# Fitting an antibody to a strand edge and a charged helix

An exposed strand edge and a charged helix ask different things of a binder. The strand offers backbone hydrogen bonds that depend on precise alignment, while the helix presents glutamate and lysine, whose charged tips sit on flexible hydrocarbon stems. This site on the MoaD-like protein of Thermacetogenium phaeum confronted an antibody Fv with both at once.

Target sequence: MITVELYSSLRYLVSNDDGLVTVAANRPLTVRELLEKIGLNHGEVDLVICEGRSLLPDDPLEPGCRVALYPIFGGG

Starting Fv sequence: VH: EVQLVESGGGLVQPGGSLRLSCAASGFTISDYEMHWVRQAPGKGLEWVAYINTYDGSTYYADSVKGRFTISADTSKNTAYLQMNSLRAEDTAVYYCARGNYVGGNIVTVERGFPYWGQGTLVTVSS VL: DIQMTQSPSSLSASVGDRVTITCRASQSVGYLLAWYQQKPGKAPKLLIYSGDNLQSGVPSRFSGSRSGTDFTLTISSLQPEDFATYYCQQDRSFPYTFGQGTKVEIK

Predicted starting complex, target first:
Amino acid sequence: MITVELYSSLRYLVSNDDGLVTVAANRPLTVRELLEKIGLNHGEVDLVICEGRSLLPDDPLEPGCRVALYPIFGGG
Amino acid sequence: EVQLVESGGGLVQPGGSLRLSCAASGFTISDYEMHWVRQAPGKGLEWVAYINTYDGSTYYADSVKGRFTISADTSKNTAYLQMNSLRAEDTAVYYCARGNYVGGNIVTVERGFPYWGQGTLVTVSS
Amino acid sequence: DIQMTQSPSSLSASVGDRVTITCRASQSVGYLLAWYQQKPGKAPKLLIYSGDNLQSGVPSRFSGSRSGTDFTLTISSLQPEDFATYYCQQDRSFPYTFGQGTKVEIK
């Protein structure tokens, strides 16, 4: 299981107030795969944080990790 | 033990109405998305309708929109499909199916329909 | 609407064979595709959800995979109880849609 924290506008994916989602993972997932399993794509997500580290789309996710997702805010 | 039991199917003339019931046990229906799926004799599966009783959302296949209404009665732990203006092409076995969990502080995304009823046959024939 | 195209429509295979069934989505569904098994007179049974997640209680000889919009169900060693019709279903966007089915028969 991977726990996902949805921030800001990404909370639209769920009806609960906490913006928390669990994703079943029977194999190692990349960030990209995780997003596609919850109905997002990388065009909707700017920052992916796990244990204080930002992750790239093809980075692996550890089983049982907690991942924070932040939406695209636009260019600088 | 999770169970879904459909009832209310039968023979009806074109233009008639039927109400199907899906009695749930082993879980609280308001915690889950619920679906109706039908299968015409000898044919494939067709998704028909969806309800999320937590936020009140409903969706319908175009083939039934305006004629069918999905609802739920949480006090009876039962979902319903009201079918009006029935046509011969509505002849099918109708299944209810349990979708994703929506009732808690954490939503589990485990798509697909892991639980189905046994189905109830609706025959629309003059 | 997202159309799901299964191939083949039917196949014959022997016990022990490796069987593959494919399903193509008409547009991206991410990983949001499920596979079902249905035997005559019975409700469908969920085998695979979210593209490649094995449902609890399903034998490990079943697996799912994805390449873009193409999804594959694999039965690594066909057993006598695997005679059935198999359906894919996208659950990314309403209306949810099923493939037309693939009937697996014993040779």

Numbering runs sequentially along each chain and does not follow an antibody scheme. Every structure and outcome here came from prediction, with no affinity measured.

In the starting model, the heavy-chain CDR-H3 loop paired with the target strand from L20 to T22, and the light chain met the target helix around E33, E36 and K37. Each trial made one swap in the baseline, the best design up to that point.

## Trial 1: heavy-chain Y54R

Heavy-chain Y54, in CDR-H2, rested against target S15. Swapping it for arginine left the prediction about level, and the baseline stood. Arginine only grazed S15, suggesting that the ring's contact had contributed little.

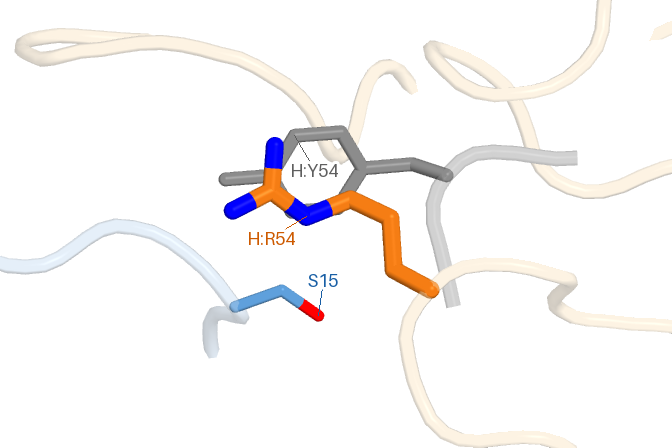
Heavy-chain Y54R beside target S15, with the old side chain in gray, the new one in orange and the target in blue. In every panel, a dashed line is a polar contact in that particular model; the text follows the consensus of the predictions, so the two can differ.

## Trial 2: heavy-chain Y54L

The same tyrosine against target S15 next became leucine. Again the modelled interface held steady, and tyrosine stayed. Leucine hardly reached S15, so this position seemed indifferent to aromatic, charged or aliphatic chemistry.

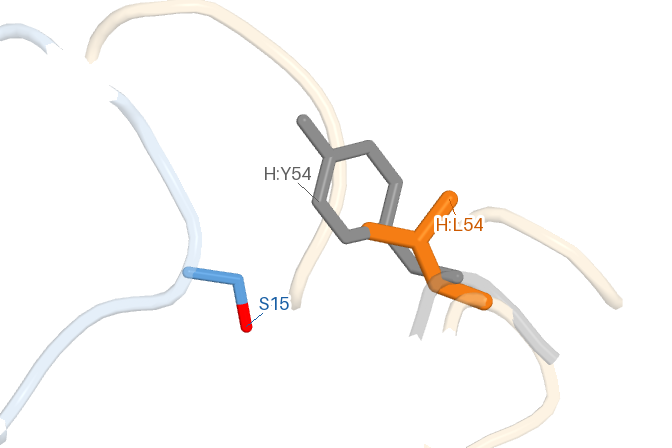
Heavy-chain Y54L beside target S15.

## Trial 3: heavy-chain I106T

Heavy-chain I106, in CDR-H3, lay across target L20, V21 and T22. Threonine, smaller and polar, came out ahead in the prediction and entered the baseline.

T106 kept only the packing against L20, and heavy-chain V107 lost its contact with target V14 and its backbone bond to L20. In exchange, heavy-chain T108 gained packing against target M1 and a backbone hydrogen bond to T22, while the backbone of heavy-chain V102 bonded to target S15. Threonine may have let the loop settle more favorably along the strand.

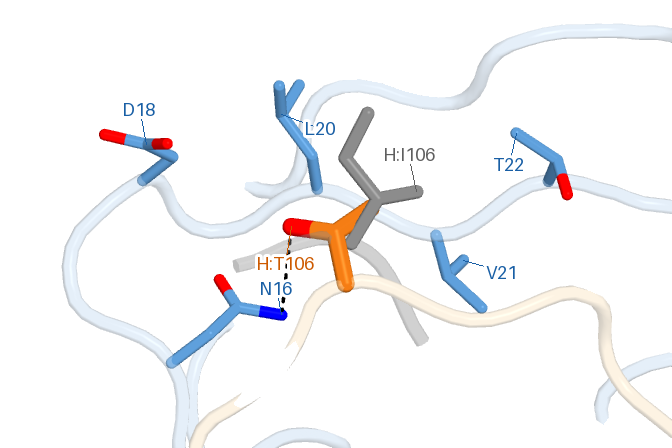
Heavy-chain I106T with target N16, D18, L20, V21 and T22.

## Trial 4: light-chain Y31H

Light-chain Y31, in CDR-L1, covered target E33, E36 and K37, hydrogen-bonded to R27 and E33, and shared a backbone bond with E36. Histidine brought a large predicted loss. The antibody could no longer be placed reliably, so no new contacts could be read. Perhaps the smaller, more polar ring was a poor cover for the hydrocarbon stems on the helix.

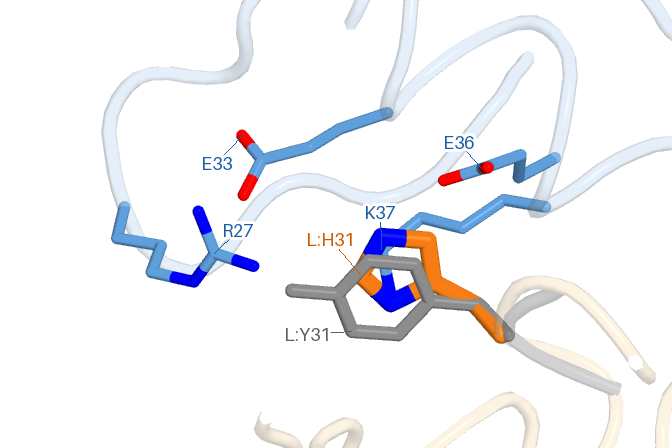
Light-chain Y31H, laid onto the earlier design's pose, with target R27, E33, E36 and K37.

## Trial 5: light-chain L32Y

Next along CDR-L1, light-chain L32 leaned on target K37. With tyrosine there, the modelled interface deteriorated sharply, and no trustworthy arrangement of the complex emerged. The ring may have been too bulky for the space beside K37, though there were no contacts to confirm this.

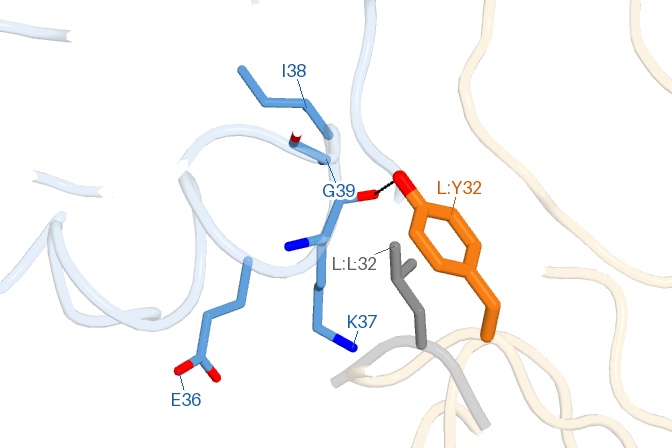
Light-chain L32Y with target E36, K37, I38 and G39.

## Trial 6: heavy-chain T106V

Heavy-chain T106 touched target L20, and valine offered nearly the same shape with a methyl replacing the hydroxyl. It came out behind in the prediction.

Valine still touched L20, and heavy-chain V107 regained its backbone bond there and met target N16. However, heavy-chain T108 lost its packing against target M1 and T22 and its backbone bond to T22. With both valine and isoleucine trailing threonine, polarity probably mattered beyond size alone.

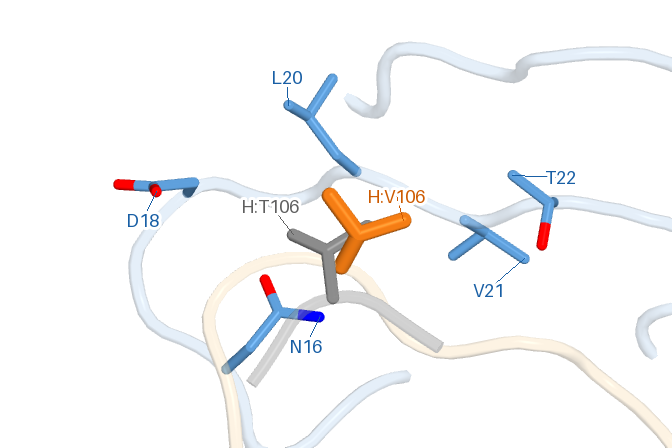
Heavy-chain T106V with target N16, D18, L20, V21 and T22.

## Trial 7: heavy-chain G104M

Heavy-chain G104, in CDR-H3, just brushed target S15 and N16. Methionine made no appreciable difference to the prediction and was not kept. It did settle against S15, but a flexible side chain on a small polar residue probably buried too little surface to matter.

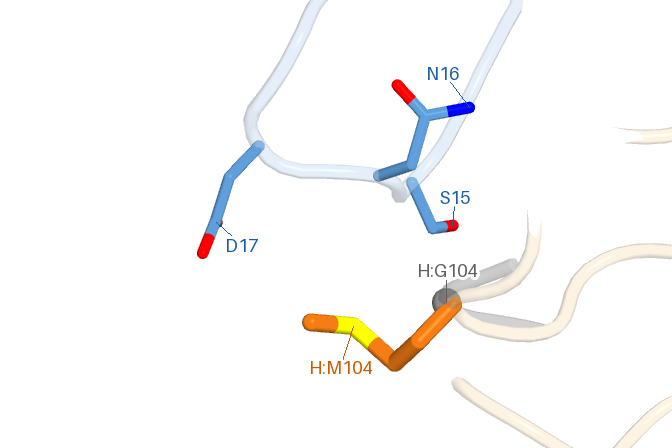
Heavy-chain G104M with target S15, N16 and D17.

## Trial 8: heavy-chain R111W

Heavy-chain R111, later in CDR-H3, had no consistent contact with the target. The swap to tryptophan gave a predicted loss. Tryptophan hydrogen-bonded to the backbone of target K37 and pressed against I38, while heavy-chain T108 lost touch with target V23 and A24. Accommodating the large ring may have disturbed the loop's fit on the strand.

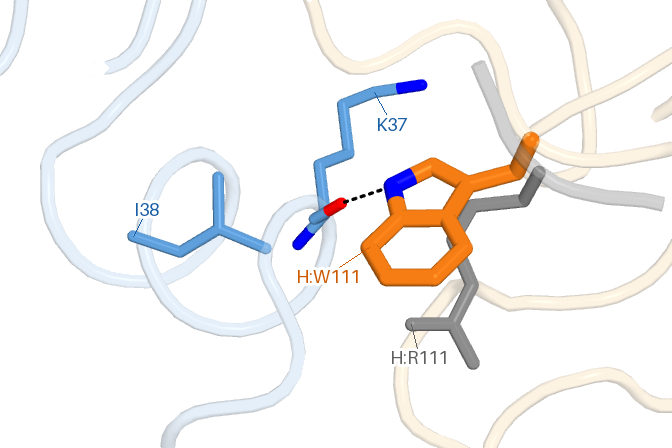
Heavy-chain R111W with target K37 and I38.

## Trial 9: heavy-chain V107I

Heavy-chain V107 paired backbone to backbone with target T22. When isoleucine lengthened it by one carbon, the modelled interface deteriorated.

I107 kept that pairing, added a backbone bond to target L20 and reached V14 and N16. The backbone of heavy-chain N105 also bonded to N16. Yet heavy-chain T108 gave up its packing against target M1 and T22 and its backbone bond to T22, contacts apparently worth more than the new ones.

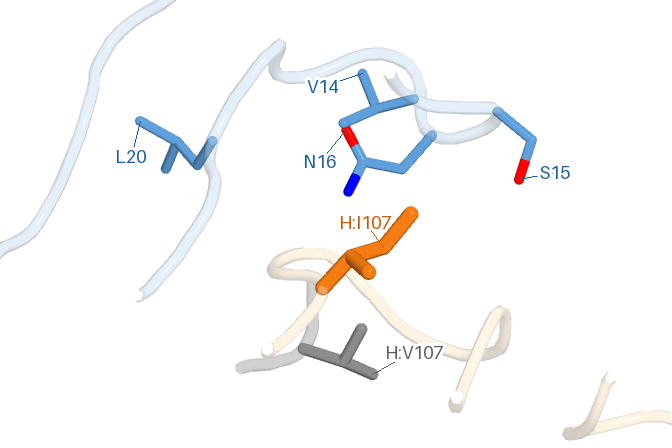
Heavy-chain V107I with target V14, S15, N16 and L20.

## Trial 10: light-chain G30L

Light-chain G30, in CDR-L1, made only glancing contact with target E36. Leucine produced a predicted gain and joined heavy-chain I106T in the baseline.

The new side chain nestled against target E36 and G39, although light-chain Y31 lost its backbone bond with E36. Having no side chain, G39 leaves the surface at the end of the helix accessible, and leucine likely helped by covering it.

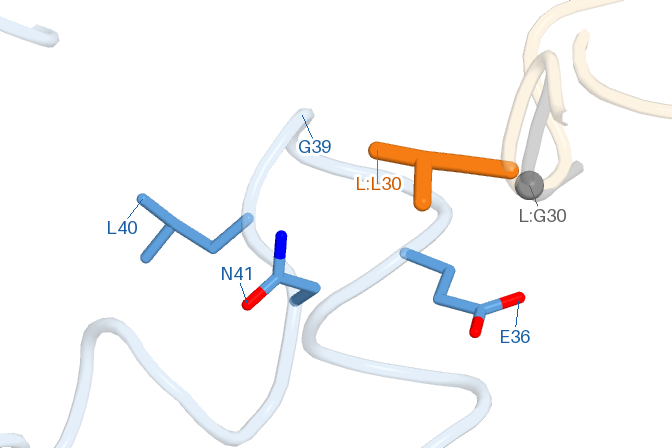
Light-chain G30L with target E36, G39, L40 and N41.

## Trial 11: heavy-chain V109A

Heavy-chain V109, in CDR-H3, touched target V21 and I38 while pairing with the backbone of T22. Trimmed to alanine, it came out behind in the prediction.

The pairing survived, but the hydrophobic packing vanished, and heavy-chain T108 lost target M1 and part of its hold on T22. Heavy-chain T106 picked up target V21 and T22, and heavy-chain V107 reached V14, but these were seemingly poor substitutes.

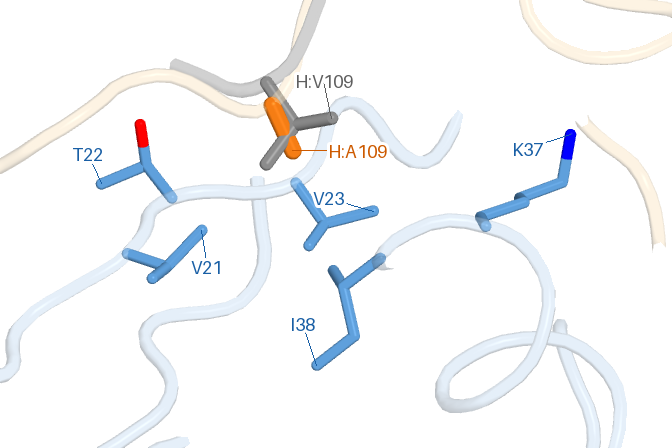
Heavy-chain V109A with target V21, T22, V23, K37 and I38.

## Trial 12: light-chain N53Y

Light-chain N53, in CDR-L2, hydrogen-bonded to target K37. A predicted loss followed its replacement by tyrosine.

The ring lay against target A24, N26 and K37 and bonded to the A24 backbone, while heavy-chain R111 bonded to the backbone of target I38. The hydrogen bond to K37 disappeared, as did heavy-chain T108's packing against target T22 and A24. A compact polar partner for the lysine probably fitted better.

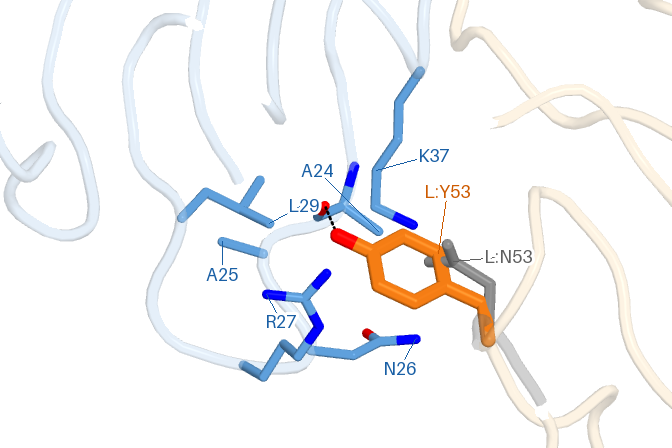
Light-chain N53Y with target residues including A24, N26, R27 and K37.

## Trial 13: light-chain L32M

Light-chain L32, still against target K37, was swapped for unbranched methionine. The modelled interface deteriorated. Methionine met target G39 instead of K37, suggesting that hydrophobicity alone was insufficient and that leucine's branched shape suited the lysine stem.

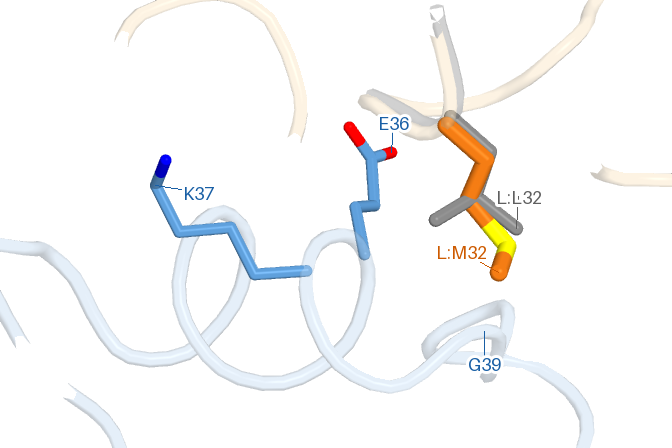
Light-chain L32M with target E36, K37 and G39.

## Trial 14: light-chain L32N

Asparagine, similar in outline but polar, then replaced the same leucine beside target K37. It fell far behind in the prediction.

N32 found no lasting contact. The backbone bonds from heavy-chain V102 and T108 to target S15 and T22 also went, along with T108's contact with target M1. Taken with tyrosine and methionine, this pointed to a need for both leucine's shape and its nonpolar surface.

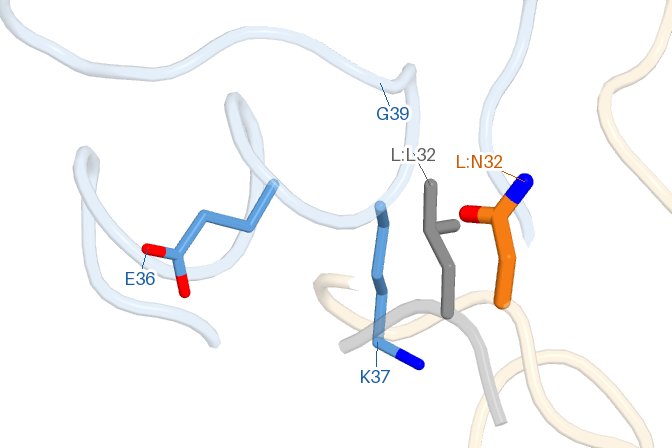
Light-chain L32N with target E36, K37 and G39.

## Trial 15: light-chain F94H

Light-chain F94, in CDR-L3, had no regular partner on the target. With histidine the prediction was essentially unchanged, so phenylalanine remained. Histidine did not engage the target either, which probably explained the tolerance.

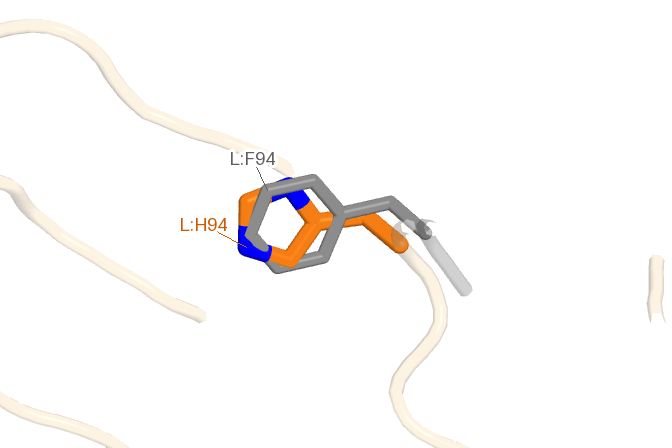
Light-chain F94H, with no target residue close enough to draw.

## Trial 16: light-chain Y31L

Light-chain Y31 still hydrogen-bonded to target R27 and E33 and lay over E33, E36 and K37. On swapping it for leucine, the modelled interface improved, and the baseline took up the change.

Leucine preserved the packing without the hydrogen bonds. Exposed hydrogen bonds often add little because water competes for them. Given the loss with histidine, nonpolar cover for the helix seemed to be this position's main job.

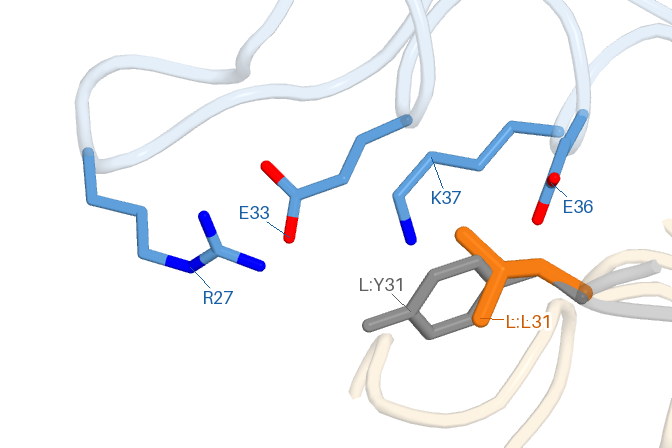
Light-chain Y31L with target R27, E33, E36 and K37.

## Trial 17: heavy-chain R111P

In this baseline, heavy-chain R111 skimmed target K37. Proline caused a large predicted loss, though it skimmed K37 too.

Heavy-chain N105, V107 and V109 gained contacts with target D18, L20 and I38, respectively. Meanwhile, heavy-chain V102 and T108 lost their backbone bonds to target S15 and T22, and T108 left target M1. Proline restricts the backbone, so, like tryptophan, it may have acted by reshaping the loop.

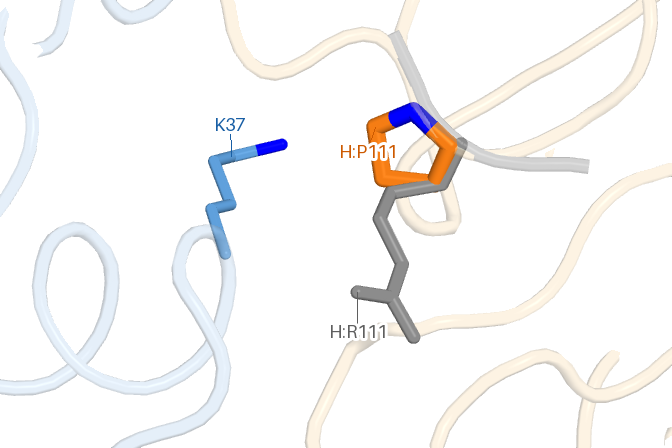
Heavy-chain R111P beside target K37.

## Trial 18: heavy-chain Y101N

Heavy-chain Y101, in CDR-H3, made no sustained contact with the target. Asparagine came out behind in the prediction, and likewise made none.

Heavy-chain Y54 and V102 gained hydrogen bonds to the backbone of target S15, and heavy-chain V107 reached V14. Heavy-chain T108 lost target M1, V23 and its backbone bond to T22. The ring may have braced the loop, though its own contacts did not explain the result.

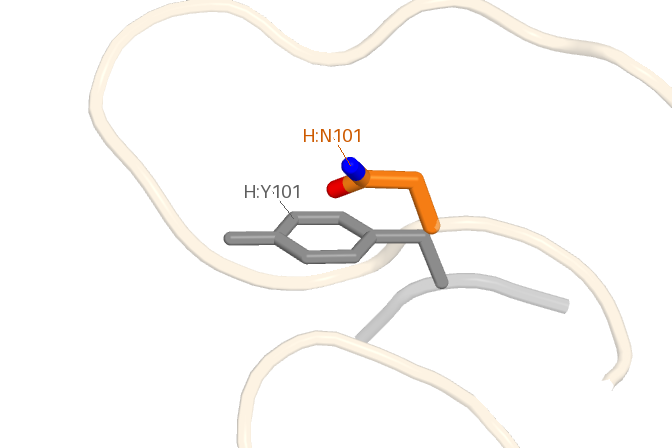
Heavy-chain Y101N, with no target residue close enough to draw.

## The final design

The best design came from trial 16 and combined heavy-chain I106T with light-chain G30L+Y31L. It finished far ahead of the start in the prediction, with a confidently modelled interface.

Final sequence: VH: EVQLVESGGGLVQPGGSLRLSCAASGFTISDYEMHWVRQAPGKGLEWVAYINTYDGSTYYADSVKGRFTISADTSKNTAYLQMNSLRAEDTAVYYCARGNYVGGNTVTVERGFPYWGQGTLVTVSS VL: DIQMTQSPSSLSASVGDRVTITCRASQSVLLLLAWYQQKPGKAPKLLIYSGDNLQSGVPSRFSGSRSGTDFTLTISSLQPEDFATYYCQQDRSFPYTFGQGTKVEIK

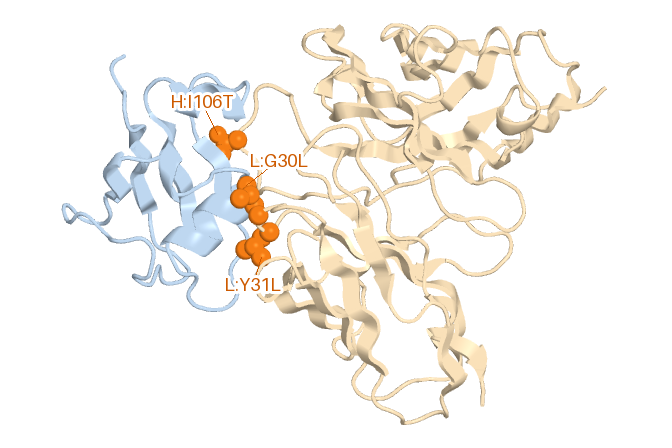
The whole final complex, with the target in pale blue, the binder in pale orange and side chains that differ from the start as orange spheres.

## What this target wants from a binder

Along the target strand, the predictions favored backbone pairing between heavy-chain residues 107 to 109 and target T22. They preferred polar threonine at heavy-chain 106, valine over the longer isoleucine at 107, and valine over alanine at 109 to reach target V21. Heavy-chain T108 was never swapped, but its contacts with target M1 and T22 through A24 repeatedly thinned in designs that fell behind.

On the helix, the predictions favored leucines at light-chain 30, 31 and 32, covering target E33, E36, K37 and neighboring G39. Polar partners surrounded them. Light-chain N53 and the S50 backbone hydrogen-bonded to target K37, light-chain D52 formed salt bridges with target R27 and K37 despite lying near the like-charged E33, and light-chain R66 paired with target E36. Of these partners, only N53 was tested.

The predictions argued against histidine at light-chain 31, against aromatic, unbranched or polar replacements at light-chain 32, and against tyrosine at light-chain 53. They also favored keeping heavy-chain Y101 and R111, despite how little those residues touched the target. Extra contacts were generally a poor trade in these models when they loosened CDR-H3's fit around target T22.